User: The target is a cobaltochelatase subunit from an unclassified Candidatus Accumulibacter.

Target sequence: MQPATVVGLQQWAAHVTLDERVLAYAVAIVRASRDTPGLASGAGPRGPIALVRAARARALIGGRGFATPDDVKAVALPALRHRVTPTAEAEIEGLTADELLHSLLERVPAPRL

Starting nanobody, numbered sequentially: QVQLQESGGGLVQAGGSLRLSCAASGGTSSIFSVGWFRQAPGKEREFVAASRWWSGRTYYADSVRGRFTISRDNAKNTVYLEMNSLKPEDTAVYYCAAAIEYRLGPSIPENYDFWGQGTQVTVSS

Co-folded model of the target and the binder:
Amino acid sequence: MQPATVVGLQQWAAHVTLDERVLAYAVAIVRASRDTPGLASGAGPRGPIALVRAARARALIGGRGFATPDDVKAVALPALRHRVTPTAEAEIEGLTADELLHSLLERVPAPRL
Amino acid sequence: QVQLQESGGGLVQAGGSLRLSCAASGGTSSIFSVGWFRQAPGKEREFVAASRWWSGRTYYADSVRGRFTISRDNAKNTVYLEMNSLKPEDTAVYYCAAAIEYRLGPSIPENYDFWGQGTQVTVSS
Repeated sequence: MQPATVVGLQQWAAHVTLDERVLAYAVAIVRASRDTPGLASGAGPRGPIALVRAARARALIGGRGFATPDDVKAVALPALRHRVTPTAEAEIEGLTADELLHSLLERVPAPRL
Repeated sequence: QVQLQESGGGLVQAGGSLRLSCAASGGTSSIFSVGWFRQAPGKEREFVAASRWWSGRTYYADSVRGRFTISRDNAKNTVYLEMNSLKPEDTAVYYCAAAIEYRLGPSIPENYDFWGQGTQVTVSS
């Protein structure tokens, strides 16, 4: 994929509609990452931005003009894995950010649209 | 909610083997850990073995290390406890327990949210 084509897709993804409840869901996931056992630090204020951008891109690739809660959930691990830090105890145990984020996602309710 | 059902208990002679099963149902995607505990009459509940659901990392009480093996079949949502070289001291009701959240201390019963009804294991001399 050419660099100009990638920039074009990113600009188109920005126009993908995001319901306020889907945005709130992305924020809730990031907030939960700051209050999850086993995570020493959660995602910061750029976390919801990263989630929303990834969810819009997923929607666009899927041929849709709107992002869904499923889009947010599907991109949560790749969007957040480098934005959270496991505790020292969790790391010694061999737990990963992905494993802890998966557990978190099972606890955060997705909105109904 | 998560529901746990143990099976496979029974009477066995010392030196024998048994395989316990713990079938999980209802919201099993939320399970973070499964543990086995046991309680003999007149004694406190004690830790036997545990496994972290996703990583497969295992933990054993010193009294059973090398003799017992915890394993699981994710397709069946079932956790097993293979018990070999059984001793009369292993006689107890064995309980399966599940935690739906990471908590430090896989041997601590209070860290587990759901419990099965138990299965009796009796080891005769």

Advisor: All structures and binding effects here are computed, not measured.

User: Do R57V and L104F make this binder stickier to the target?

Advisor: Yes, predicted stickier. In CDR3, Phe104 keeps leucine's contact with the target's Glu89 and also reaches Glu93, perhaps through its broader ring. In CDR2, Val57 gives up arginine's hold on Glu93. The binder's Tyr59 also loosens from Glu93, while its Arg52 trades a salt bridge there for a backbone hydrogen bond. Both changes carry forward into the current lead.

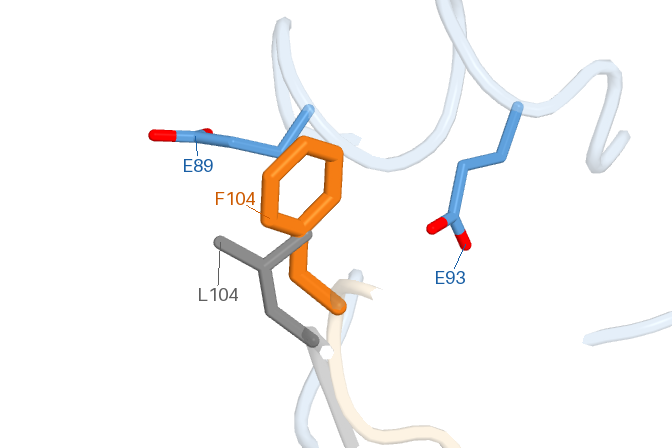
L104F beside the target's Glu89 and Glu93, with the old side chain gray, the new one orange and target residues blue. In every panel, a dashed line is a polar contact in that particular model; the discussion ignores those that don't recur across predictions.

User: Say we engineer S55D and Y102L into that lead. Gain, loss, or no real change?

Advisor: A large predicted loss, with no reliable placement on the target. Ser55 hydrogen-bonds to the target's Glu99, which aspartate might repel. Tyr102 lies against the target's Gly38, Ala90, Leu95 and Leu100 and hydrogen-bonds to Glu93, a bond leucine's side chain cannot make.

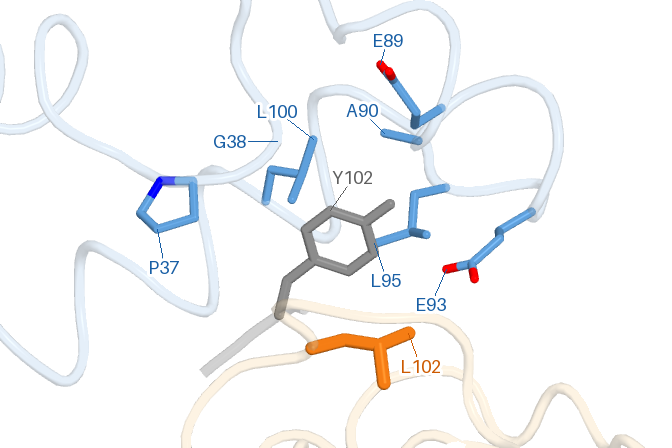
Y102L overlaid on the earlier pose, near the target's Gly38, Ala90, Glu93 and Leu95.

User: Does binding get worse or better with R52F and G105S?

Advisor: Much worse, most likely, and the pose becomes uncertain. Phenylalanine cannot replace Arg52's salt bridge to the target's Glu99. Gly105 binds the target's Glu93 through its backbone, an arrangement that a side chain could disturb.

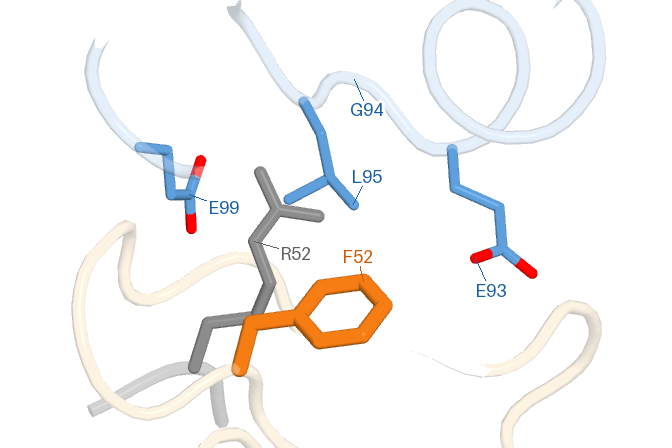
R52F with the target's Glu93, Gly94, Leu95 and Glu99.

User: In which direction do Y102F and F104L push binding?

Advisor: Sharply downward, by prediction. Without the hydroxyl, Phe102 loses the hydrogen bond to the target's Glu93, and it leaves Leu100 while picking up Glu89. Leu104 still meets Glu89 and Glu93. The missing bond is a plausible cause, though the smaller side chain at 104 may contribute.

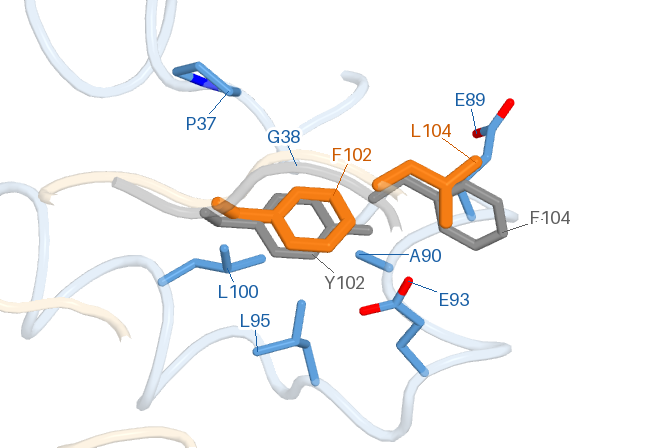
Y102F and F104L around the target's Glu89, Glu93, Leu95 and Leu100.

User: With R52K, Y59F and G105H, does the binder become less sticky?

Advisor: Yes, far less in the prediction, which finds no convincing pose. Lysine keeps the charge but may not reproduce Arg52's bonds to the target's Glu99 and Glu93 backbone. Tyr59 only grazes Glu93, while histidine adds bulk where Gly105's backbone binds it.

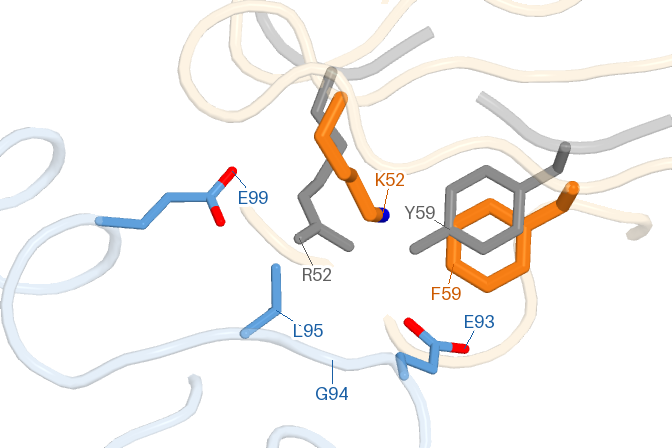
R52K and Y59F near the target's Glu93, Leu95 and Glu99.

User: Do S29N and F32M, both in CDR1, make it stickier?

Advisor: No, it is predicted to be much less sticky, with no dependable pose. Ser29 only brushes the target's Glu106, but Phe32 rests on Leu95 and Ser103. Flexible methionine may be a poor substitute for that flat ring.

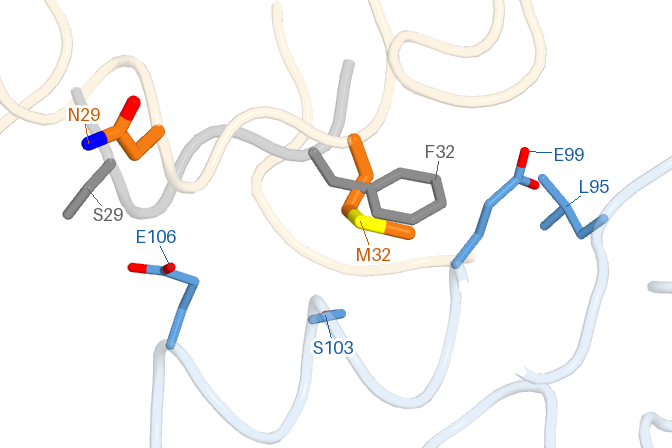
F32M and S29N with the target's Leu95, Glu99, Ser103 and Glu106.

User: Say we introduce Y59N and E101D. Gain or loss?

Advisor: No real change is predicted. Asn59 drops a marginal contact with the target's Glu93. In CDR3, Asp101 preserves the salt bridge to the target's Arg107 and adds contact with Pro37, while Tyr102 gains a hydrogen bond to the Glu89 backbone. The current lead stays.

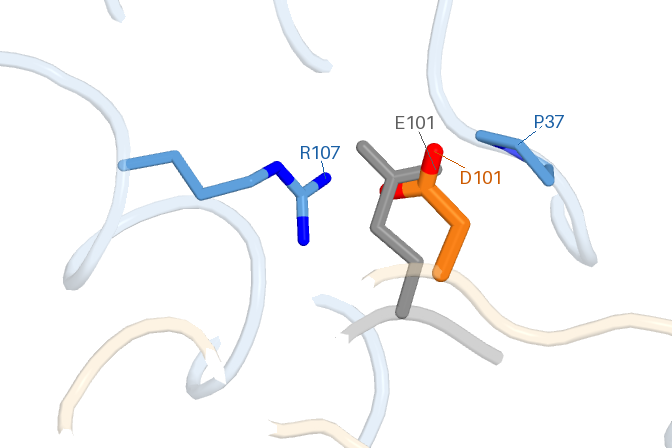
E101D beside the target's Pro37 and Arg107.

User: Is binding worse or better with E101I and Y102W?

Advisor: Better, most likely. Ile101 exchanges the salt bridge for packing against the target's Arg107 and Pro37. Trp102 retains the hydrogen bond to Glu93 and spreads onto Pro37 and Glu89, though it leaves Leu100. Indole offers both a donor and a broad nonpolar face, which probably suits this patch. This variant becomes the current lead.

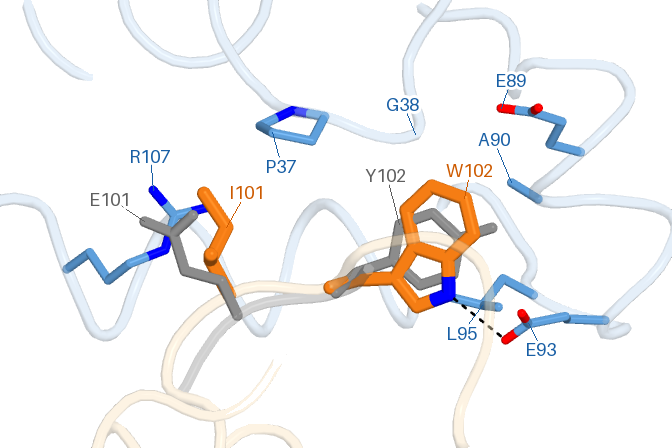
Y102W and E101I against the target's Pro37, Glu89, Glu93 and Arg107.

User: Which way do F32L and G105V push binding?

Advisor: Steeply downward in the model, leaving no trustworthy pose. Leucine removes the ring covering the target's Leu95, Glu99 and Ser103. Branched valine may strain the loop where Gly105 bonds to the target's Glu93. Either could be responsible.

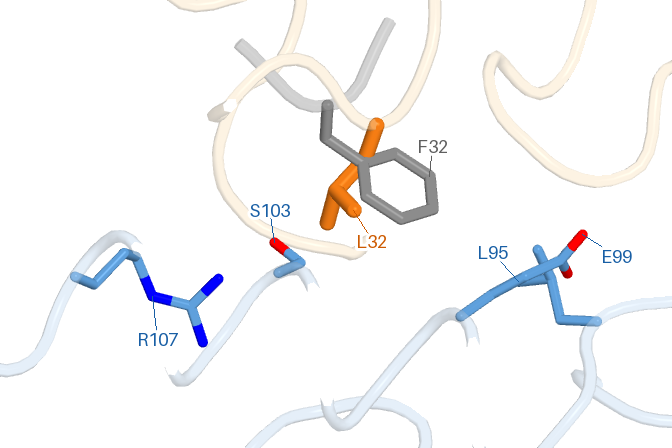
F32L near the target's Leu95, Glu99, Ser103 and Arg107.

User: Do W54F and I101V make the binder less sticky?

Advisor: Yes, predicted less sticky. In CDR2, Phe54 still touches the target's Glu99 and His102 but loses tryptophan's contact with Asp98 and its hydrogen bond to His102. Val101 keeps isoleucine's partners, Pro37 and Arg107, so the lost indole is the likelier explanation.

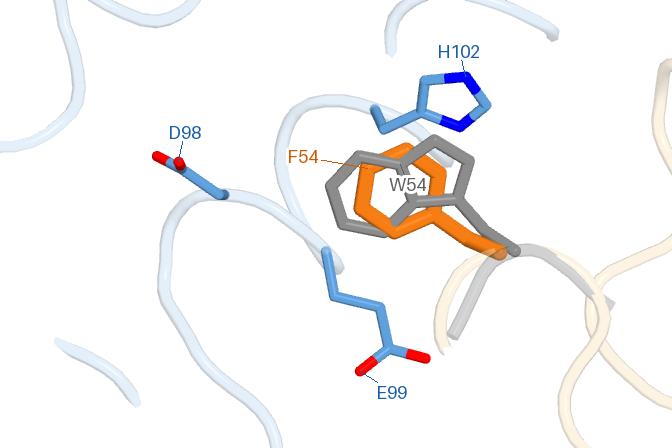
W54F with the target's Asp98, Glu99 and His102.

User: Do R52N, Y59W and P106Y make it stickier?

Advisor: Yes, stickier by prediction. Trp59 keeps a hydrogen bond to the target's Glu93 backbone and adds packing on Glu93 and Leu95. In CDR3, Tyr106 lies against Glu93 and bonds to it through its own backbone, where proline hardly made contact. The binder's Phe32 and Trp102 also reach the target's Leu100. These gains apparently outweigh Asn52 giving up arginine's backbone bonds and Glu99 salt bridge. All three join the current lead.

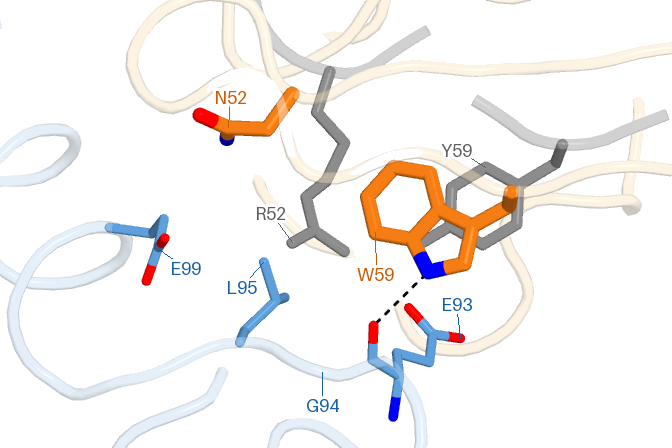
R52N and Y59W around the target's Glu93, Gly94, Leu95 and Glu99.

User: Say we make F32Q and F104Y. Gain, loss, or neither?

Advisor: A heavy predicted loss, without a credible pose. Gln32 puts a polar amide where phenylalanine covers the target's Leu95 and Leu100, probably a poor match. Tyr104 adds a hydroxyl to the ring lying on Glu89 and Glu93, but its own effect is unclear.

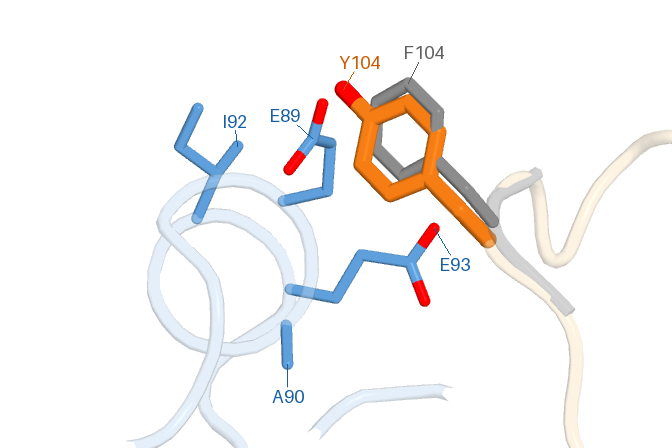
F104Y overlaid on the earlier pose, beside the target's Glu89, Ile92 and Glu93.

User: Does binding get worse or better with W54F and G105R?

Advisor: Far worse, most likely. Phe54 loses the target's Leu77 and Asp98, along with the hydrogen bond to His102. Arg105 keeps the backbone bond to Glu93, yet the binder's Trp59 and Phe32 both shed contacts, suggesting a wider shift in fit.

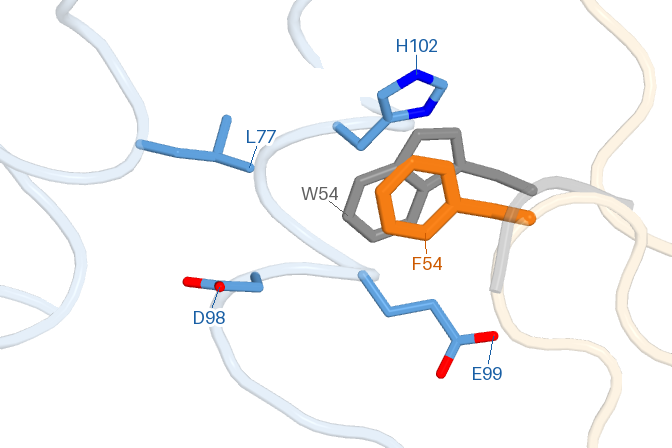
W54F with the target's Leu77, Asp98, Glu99 and His102.

User: In which direction do S29R and R103S move binding?

Advisor: Strongly downward, as modelled. Arg29 merely skims the target's Glu106, to which serine hydrogen-bonds. Binder position 103 is marginal to Glu93 either way. The binder's Trp54 also slips off Leu77, Asp98 and Glu99, which may matter more, though the contacts don't show why it does.

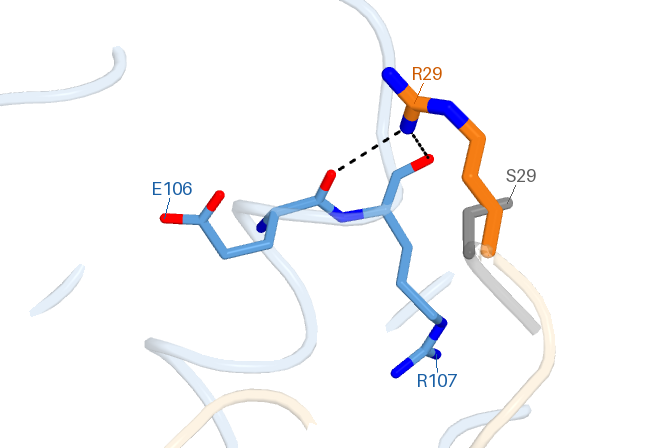
S29R near the target's Glu106 and Arg107, with the old binder overlaid on the new pose.

User: With W54F, W102F and F104L, is it less sticky?

Advisor: Yes, predicted far less sticky, with no reliable pose. All three side chains shrink, and phenylalanine cannot supply the tryptophans' hydrogen bonds to the target's His102 and Glu93. The combined loss of surface and donors probably explains it.

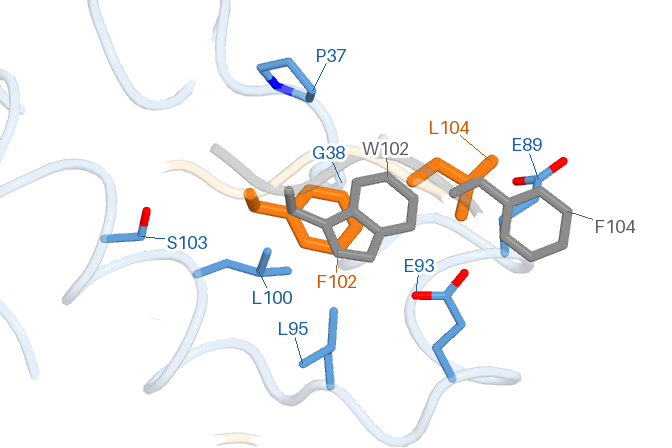
W102F and F104L near the target's Pro37, Glu89, Glu93 and Leu95.

User: Do S29K and Y106Q make it stickier?

Advisor: No, it is predicted to be about equally sticky. Lys29 loses serine's hydrogen bond to the target's Glu106, so that bond looks dispensable. Gln106 still packs against and hydrogen-bonds to Glu93, and the binder's Val57 gains contact with Leu95. The current lead stays.

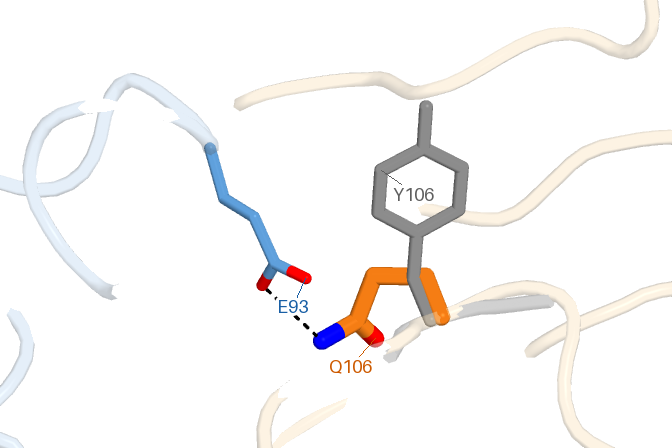
Y106Q beside the target's Glu93.

User: Which design is best overall?

Advisor: The one carrying R52N, R57V, Y59W, E101I, Y102W, L104F and P106Y. It is predicted to bind far better than the start, with a confidently modelled interface.

Final sequence: QVQLQESGGGLVQAGGSLRLSCAASGGTSSIFSVGWFRQAPGKEREFVAASNWWSGVTWYADSVRGRFTISRDNAKNTVYLEMNSLKPEDTAVYYCAAAIIWRFGYSIPENYDFWGQGTQVTVSS

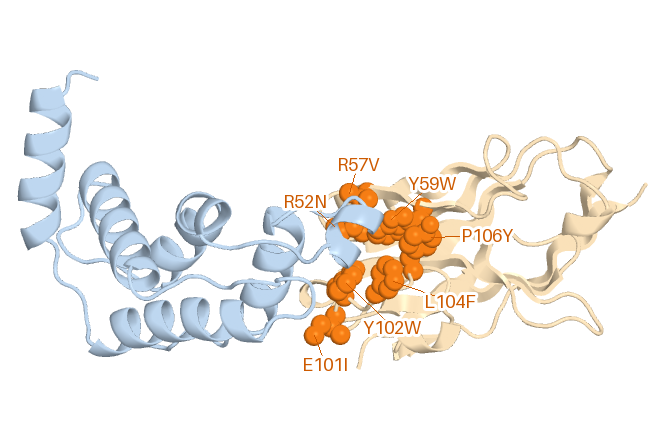
The final complex, with the target pale blue, the binder pale orange and side chains that differ from the start as orange spheres.

User: What does this target want from a binder?

Advisor: The predictions favor aromatic packing and hydrogen bonds around the target's Glu93 and Leu95. Binder position 102 suits a large ring with a donor for Glu93, and Trp54 offers the same chemistry to the target's His102. The binder's Phe32 and Trp59 cover Leu95, Phe104 rests on Glu89 and Glu93, and Ser55 bonds to Glu99. Position 106 accepts tyrosine or glutamine, and the salt bridges from 52 and 101 appear replaceable.

The predictions argue against shrinking the rings at 32, 54, 102 and 104, removing the donors at 54 and 102, or adding a side chain at Gly105. Every variant combines changes, so these single-position preferences remain inferences.